An exposed patch of beta strands and loops poses a chemical problem for a binder: small greasy side chains must be covered while the backbone groups and charges beside them keep their polar partners. The site here, on alpha-L-fucosidase 2 from Sphingomonas, was such a mixture, with valines, isoleucines and a proline bordered by arginines and an aspartate.

The target sequence, possibly a single domain of the enzyme: MFDSHPSFQIDGNFGGTAGITEMLVLNRGELVDLLPALPAAWPNGSITGVRLRGGAEIDMIWRDGKLYSLQLRSVVGGSWILRHQQKEWRVTLSPISIYRF

The starting design, a 92-residue helical minibinder: NSESRAFVERYRGHADEIIAAIKKIKPKSPAQRQAKNIALLAAEAIKAGDADLFVSEIESGISRIDSKKDRDEAWDFIDDNFRGILREILRQ

Here is the predicted structure of the unmutated complex.
């Protein structure tokens, strides 16, 4: 209560952060794992500008170790399977579209 | 990508109408003005039938916007206005 915990914030398109990025967003093929290895030291935070295979980009916010919000933007369109904890869902976007969680 | 090629081909015959509609939008900020210019360039790529150019104009146009706040505003403009024009054209 004395001090608020600092949020962890990272720019996912910064070239020196690839290993940290994969702890937060791991994309293989059409599967996108969200927070697959979130450290307990970072219970709150955000990542922006994470590029995916298929030409999409993700911004994501987490709170208390869990997904809070997500924006997936695609110029080319495509389809992805998002996975968080034990839930999967498919997102399909036409070109120049935004998905918001 | 086959989705962007199909998209461009679907709208190619409507490109002049799309361009005219975009030109009528009055941007309410510098970020919206940048987004309008991006949309006009993307619509010219649709006119040319060039899906690679369509993609590159939007991606590079957004990336040249310096602040994330302005990039987000530009995306909102594209989502609300540019996509709105495209949906209206197909409704007919």
């Amino acid at each position: 209560m004395f001090d608020s915990h600092p949020s962890f914030q990272i720019d996912g398109n910064f070239g020196g952060t690839a290993g940290i990025t994969e702890m937060l967003v791991l994309n293989r093929g059409e599967l996108v794992d969200l927070l697959p290895a979130l450290p307990a030291a970072w219970p709150n935070g955000s990542i922006t500008g994470v590029r995916l295979r298929g030409g999409a980009e993700i911004d994501m916010i987490w709170r208390d170790g869990k997904l809070y919000s997500l924006q997936l933007r695609s110029v080319v369109g495509g389809s992805w399977i998002l996975r968080h904890q034990q839930k999967e869902w498919r997102v399909t976007l036409s070109p120049i579209s935004i998905y918001r969680f | 990508n086959s989705e962007s090629r199909a998209f461009v081909e679907r709208y190619r015959g409507h490109a002049d109408e799309i361009i005219a509609a975009i030109k009528k939008i009055k941007p309410k900020s510098p970020a919206q003005r940048q987004a309008k210019n991006i949309a006009l360039l993307a619509a010219e790529a649709i006119k040319a039938g060039d899906a690679d150019l369509f993609v590159s104009e939007i991606e590079s146009g957004i990336s040249r916007i310096d602040s994330k706040k302005d990039r987000d505003e530009a995306w909102d403009f594209i989502d609300d206005n540019f996509r709105g024009i495209l949906r209206e054209i197909l409704r007919q």

All structures and binding outcomes described here were computed, not measured.

At the start, the binder's first, fourth and fifth helices lay against two stretches of the target, one around V75 and V76 and the other running from P95 to R100. In each round, a script introduced mutations into the template, meaning the best design so far, and the variant was compared with that template.

## Round 1: Both ends of the chain

The first variant combined N1→V, E3→L, R83→M and L86→M. The binder's N1 had rested on target V76, and E3 had hydrogen-bonded to the backbone of target G78. R83 had lain against target I96 and hydrogen-bonded to S97, while L86 only grazed I96.

Predicted binding was greatly reduced, and no reliable bound structure emerged. The new side chains at 3 and 83 could not form hydrogen bonds, which may have contributed.

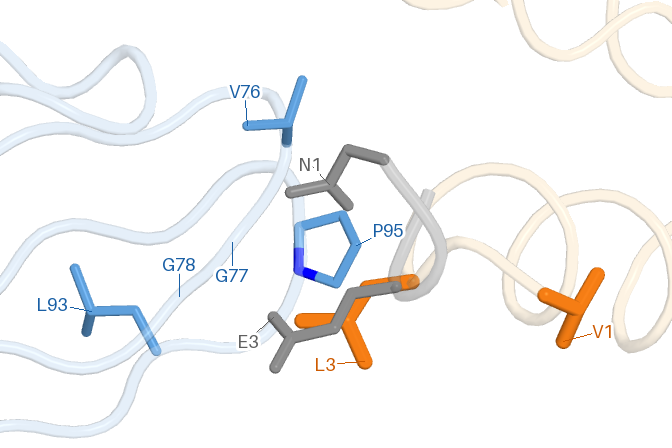
E3→L and N1→V near target V76, G77 and G78, with old side chains in gray, new ones in orange and target residues in blue. Only one of the repeated predictions is pictured each time, with dashes for its possible hydrogen bonds; the description keeps to bonds found in a majority of the models.

## Round 2: Positions 55 and 82

V55→Y changed a residue that sat on the target's V75 and V76, and F82→S changed one that covered its I96. The variant came out far behind in the prediction, without a trustworthy placement on the target. Tyrosine may have crowded the valines, serine may have left I96 exposed, or both.

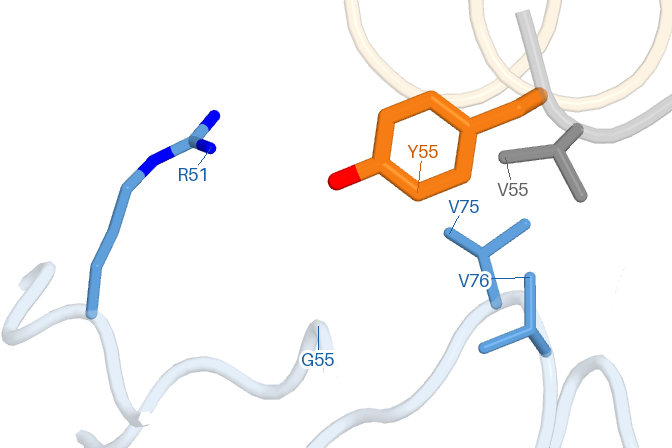
V55→Y with target R51, G55, V75 and V76.

## Round 3: Along the fifth helix

D72→P was paired with F82→L. The aspartate had sat near the like-charged target D59, and the phenylalanine against target I96.

Predicted affinity was lower. L82 still reached I96 and P72 brushed the target, but the binder's K68 lost its contact with target T48 and its salt bridge to D59. Proline lacks the backbone NH that a helix relies on, so it plausibly distorted the turn carrying that lysine.

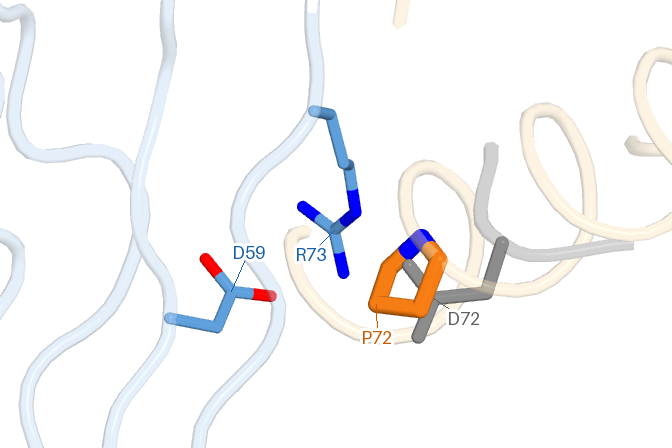
D72→P beside target D59 and R73.

## Round 4: Proline and threonine

F7→P replaced a ring lying on target P95 and I96, while K68→T replaced the lysine that reached target T48 and D59. The pair underperformed badly in silico, leaving the binding mode uncertain. Removing a hydrophobic contact and a salt bridge together was probably costly, and proline may also have disturbed the first helix.

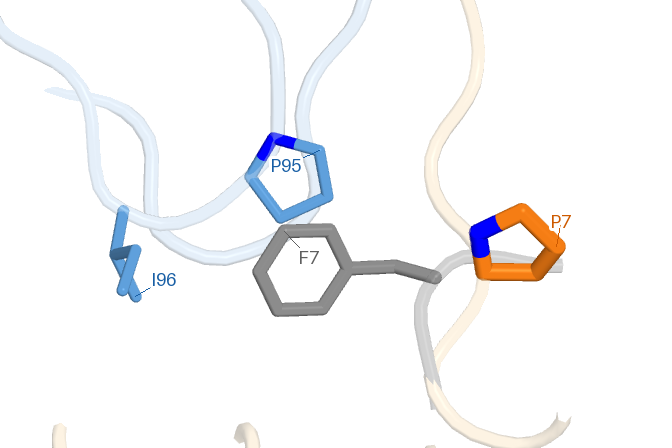
F7→P, laid onto the earlier design's pose, with target P95 and I96.

## Round 5: Across the binding face

Next came N1→D, F7→A, F54→M and K68→V. On the target, N1 had touched V76, both phenylalanines had met I96, F7 had also covered P95, and K68 had paired with D59.

Predicted binding fell sharply, and no dependable complex was found. As in round 4, the ring at 7 and the charge at 68 vanished together, so their effects could not be separated.

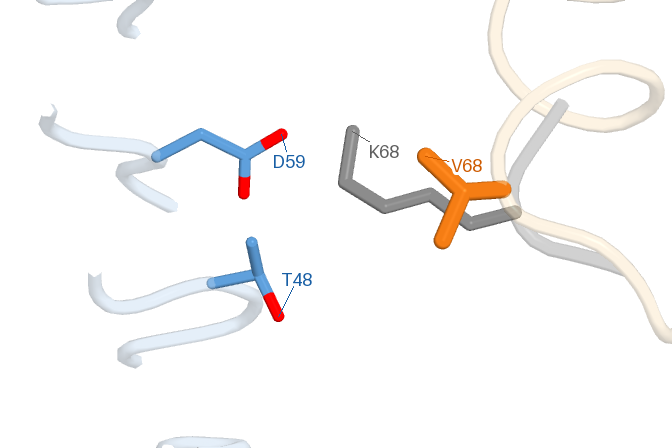
K68→V, overlaid on the earlier design's pose, with target T48 and D59.

## Round 6: The amino terminus

N1→R and S4→V altered the start of the binder, where N1 leaned on target V76 and S4 skimmed V76 and P95.

This variant outperformed the starting design in silico and became the template. R1 made no lasting contact, but V4 settled against target P95. A small hydrophobic side chain suits proline's nonpolar ring, making valine the likelier contributor, though it was not tested alone. The binder's K68 also no longer sat close to the like-charged target R73.

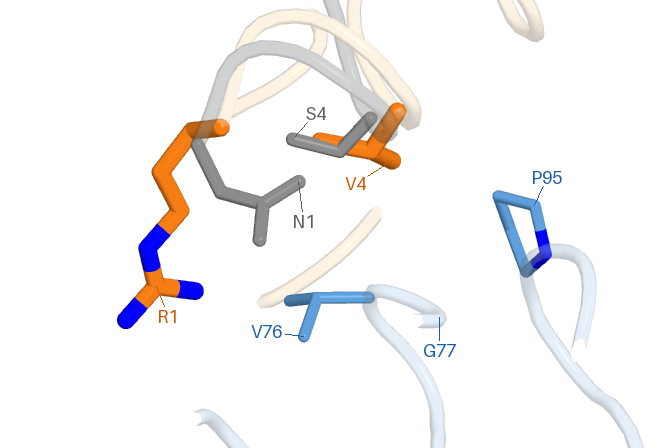
S4→V and N1→R with target V76, G77 and P95.

## Round 7: Two phenylalanines

F7→R and F82→A replaced two rings that touched target I96, the first also covering P95. Predicted affinity was far lower than the new template's, and the binder could not be placed with confidence. The likely cost was the loss of nonpolar cover around I96.

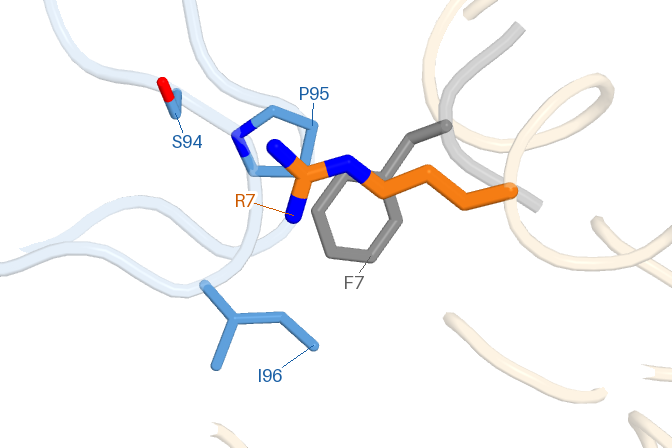
F7→R with target S94, P95 and I96.

## Round 8: Two salt bridges

K68→G and D76→M changed the binder's charge partners for target D59 and R100, respectively. The prediction put this variant far behind. G68 had no stable contact, and M76 merely grazed R100. The ion pairs probably helped position the fifth helix, although glycine could also have loosened the helix itself.

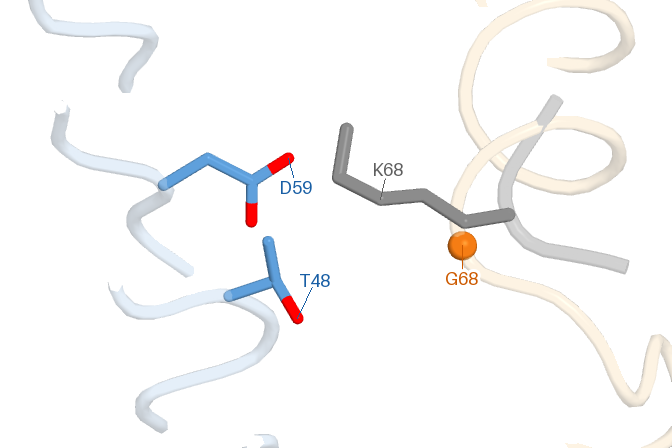
K68→G with target T48 and D59.

## Round 9: Moving an arginine

R1→N restored the original first residue, alongside E3→R. In the template, R1 had no regular partner and E3 only brushed the target's V76–G78 stretch and P95.

Predicted binding was improved, and both mutations were carried forward. R3 lay against target G77 and P95, N1 lightly touched V76, and the binder's V4 shifted from P95 to V76. Arginine's long side chain may have spanned the two target loops better than glutamate had.

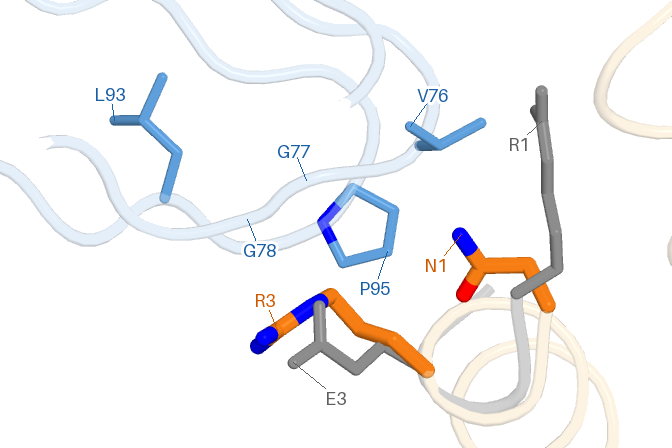
E3→R and R1→N near target V76, G77, G78 and P95.

## Round 10: Changes in three helices

This round combined F7→Y, E57→R, I62→L and D79→N. F7 had covered target P95 and I96, while D79 had touched target I98 and formed a salt bridge with R100. The binder's E57 and I62 had no consistent target contacts.

The variant came out ahead in the prediction and became the template. Y7 kept the ring's contacts, R57 and L62 stayed off the target, and W75 added a contact with target S74. N79 traded the salt bridge for a hydrogen bond to the backbone of target I98. An amide can donate as well as accept hydrogen bonds, which may suit an exposed strand, but no single mutation was isolated.

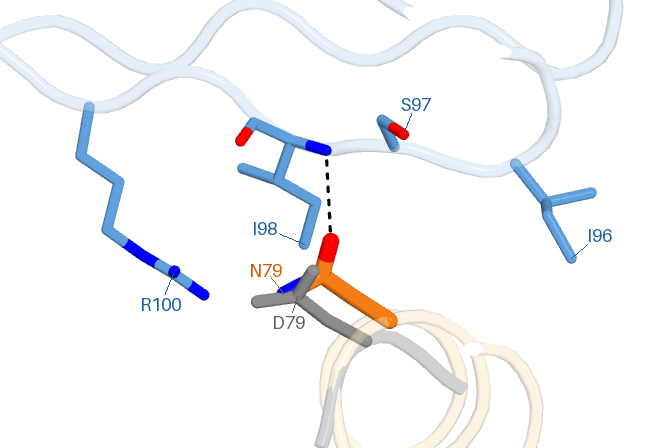
D79→N with target I96, S97, I98 and R100.

## Round 11: Shorter side chains

R3→N came with F54→V. By now R3 hydrogen-bonded to the backbone of target G77 as well as touching P95, and F54 pressed on target I96.

The pair underperformed in silico. N3 bonded to the backbone of target V76 and G77, but V54 hardly reached I96. The binder's I78 and R83 also slipped off I96, and R83 lost its bond to target S97. The backbone bonds apparently could not offset the thinner packing.

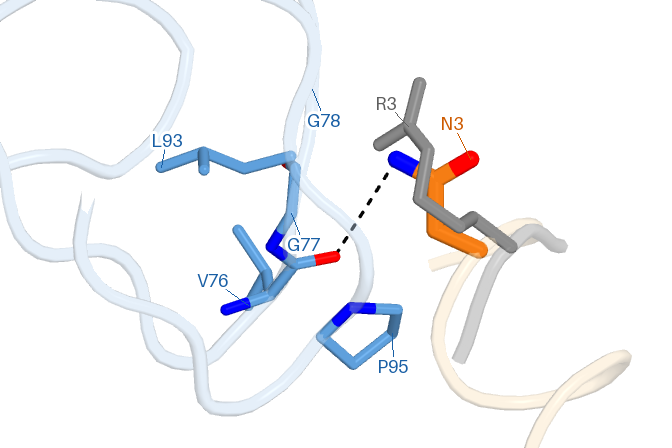
R3→N near target V76, G77 and P95.

## Round 12: Hydrophobic swaps

V4→M and F54→L changed the residues resting on target V76 and I96, respectively. Predicted affinity dropped steeply. M4 touched both V76 and P95, yet L54 only skimmed I96, the binder's I78 lost that contact, and N79 lost its backbone bond. Together with round 11, this suggested that position 54 needed phenylalanine's size and shape as well as its greasiness.

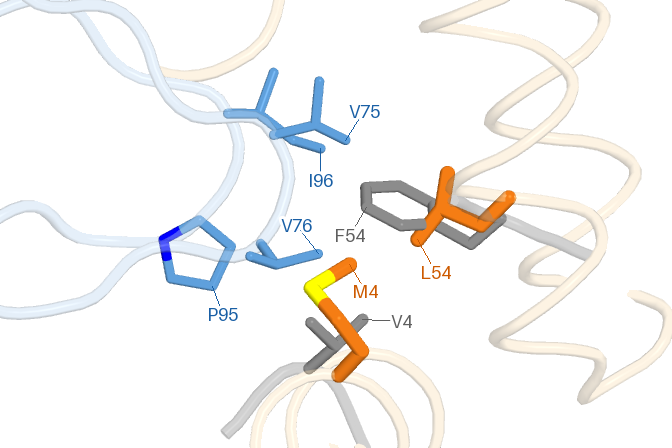
V4→M and F54→L with target V75, V76, P95 and I96.

## Round 13: Moving a tryptophan

The mutations were R3→E, I58→G, D72→W and W75→L. R3 had held target G77 and P95, I58 had touched target V75, and D72 had sat near target D59. W75 had stretched across the target's R73, S74, V75, I96 and I98.

Predicted binding was much reduced, with no convincing docked arrangement. Shrinking residues 58 and 75 probably hollowed out the middle of the interface.

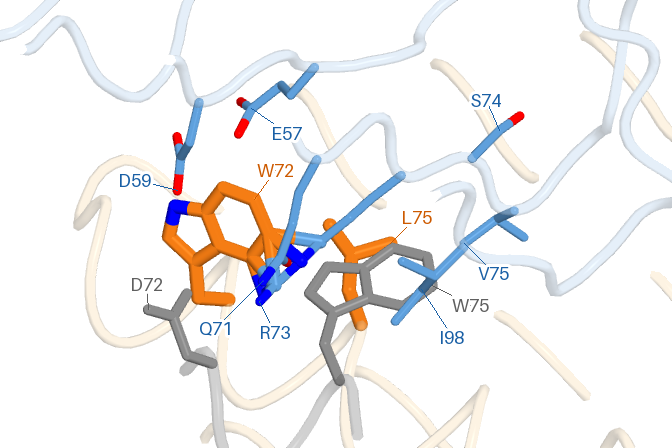
W75→L and D72→W near target D59, R73, V75 and I98.

## Round 14: Position 4 and the fifth helix

V4→T, D76→E, I78→Y and R83→K arrived together. The old residues had engaged the target's V76, R100, I96 and the I96–S97 pair, respectively.

The variant trailed the template by a wide margin in silico. T4, E76 and Y78 kept those partners, but K83 lost arginine's hydrogen bonds to the I96 backbone and S97. Elsewhere, R3 lost its bond to target G77, Y7 left target I96, and V55 left target V75. Lysine's charge may have been no substitute for arginine's flat guanidinium group, and bulky Y78 may have shifted the fit.

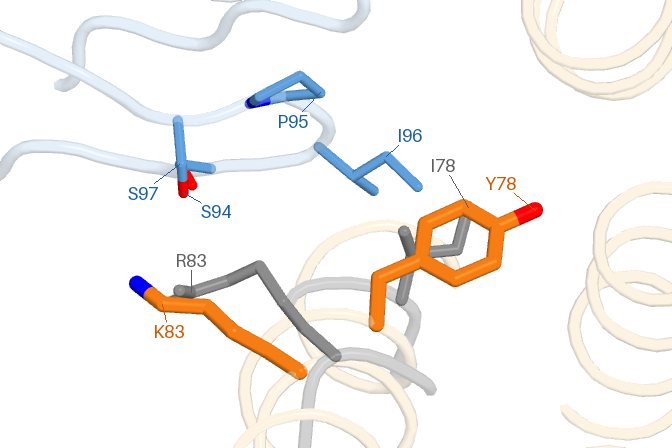
R83→K and I78→Y with target S94, P95, I96 and S97.

## Round 15: Neighbors at 75 and 76

W75→R replaced the ring bridging both target stretches, and D76→E lengthened the partner of target R100. Predicted affinity was much lower. E76 kept its salt bridge, and R75 formed one with the target's E57. However, R75 also sat against the positive target R73 and no longer covered V75 or I96. The new ion pair seemed poor compensation for the indole's broad surface.

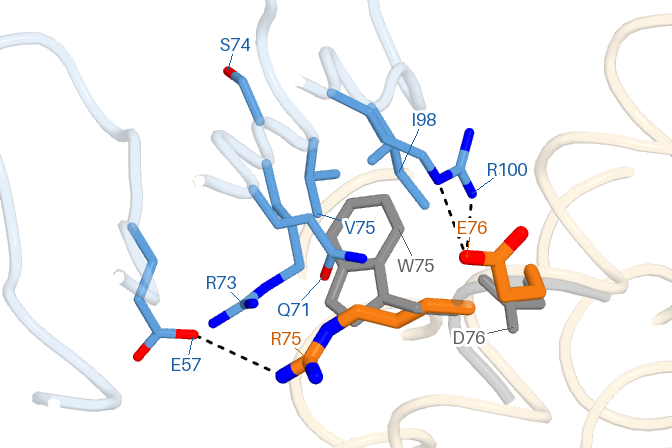
W75→R and D76→E near target E57, R73, V75, I98 and R100.

## Round 16: Redistributing aromatic rings

V4→Y and I58→F added rings at positions that had touched target V76 and V75. Y7→V and W75→Q removed rings that had met target I96 and its neighbors. This combination fell far behind in the prediction and gave no reliable pose. The added rings presumably could not stand in for those removed, and may have caused crowding.

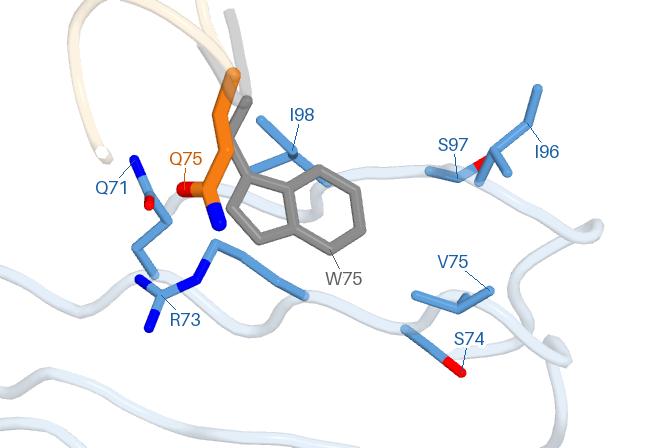
W75→Q, laid onto the earlier design's pose, near target R73, V75, I96 and I98.

## Round 17: Partners of the strand

N79→D and R83→Y changed the residues that hydrogen-bonded to the target's I96–I98 stretch. The result was a large reduction in predicted binding. D79 regained its salt bridge to target R100 but lacked the backbone bond, while Y83 only grazed target S94 and S97. Aspartate had served in earlier templates, which hinted that losing R83 added to the damage.

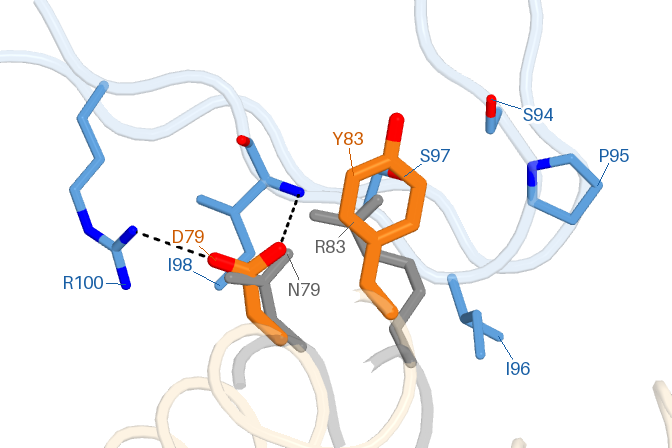
N79→D and R83→Y near target S94, I96, S97, I98 and R100.

## Round 18: Neutral replacements

R3→N removed the arginine on target G77 and P95, and D72→S removed the acid near target D59. The variant underperformed heavily in silico. N3 made only glancing contacts, S72 had no steady partner, and the binder's K68 lost its salt bridge to D59. That bridge had also disappeared in round 3, so D72 may have helped orient the lysine despite the nearby like charge.

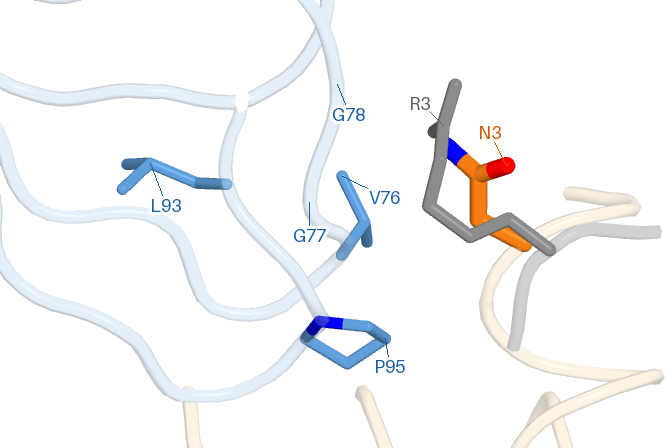
R3→N with target V76, G77, G78 and P95.

## Round 19: Positions 58 and 86

I58→T altered a residue packed against target V75, and L86→V one that just reached target I96. Predicted affinity was far lower. T58 touched both V75 and I96, while V86 had no stable contact. The binder's Y7 and F82 came away from I96, and V55 from V75, suggesting that modest size changes had rearranged the surrounding packing.

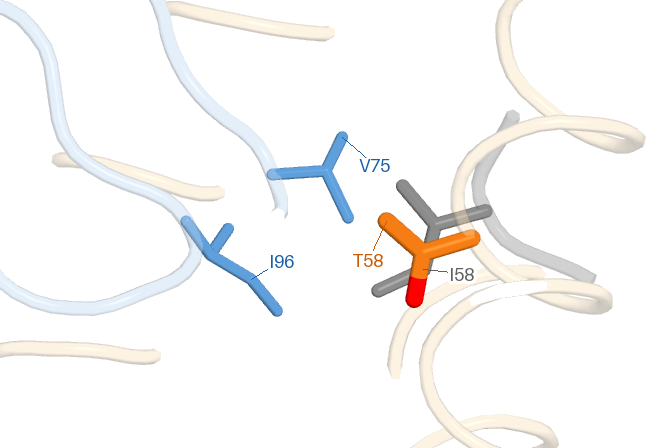
I58→T with target V75 and I96.

## What the predictions favored

The best design was the template from round 10, which came out far ahead of the start in the prediction. It carried E3→R, S4→V, F7→Y, E57→R, I62→L and D79→N.

Its sequence: NSRVRAYVERYRGHADEIIAAIKKIKPKSPAQRQAKNIALLAAEAIKAGDADLFVSRIESGLSRIDSKKDRDEAWDFINDNFRGILREILRQ

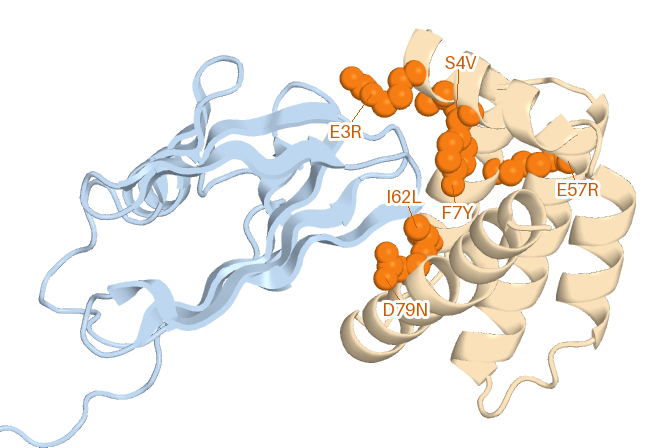
The final complex, with the target in pale blue, the binder in pale orange and side chains that differ from the start as orange spheres.

Because mutations always came in groups, preferences at single positions remained inferences. The predictions favored a closely fitted hydrophobic center. Aromatic binder residues at 7, 54 and 82, together with I78, surrounded target I96. The binder's V4, V55, I58 and E59 covered the target's V75 and V76, and a tryptophan at 75 bridged the two patches.

Around that center, they favored side chains that could hydrogen-bond to the target's backbone: arginine at 3 for G77, asparagine at 79 for I98, and arginine at 83 for I96, with a further bond to S97. The binder's K68 and D76 supplied opposite charges for target D59 and R100.

The changes to avoid, by these predictions, were shrinking or charging the central aromatics, resizing the aliphatic residues beside them, putting proline or glycine in the contact helices, and removing the salt bridges at 68 and 76 or the backbone-binding side chains. Even an apparent flaw such as the binder's D72 was better kept in the variants tried, perhaps because it supported a neighbor's contact.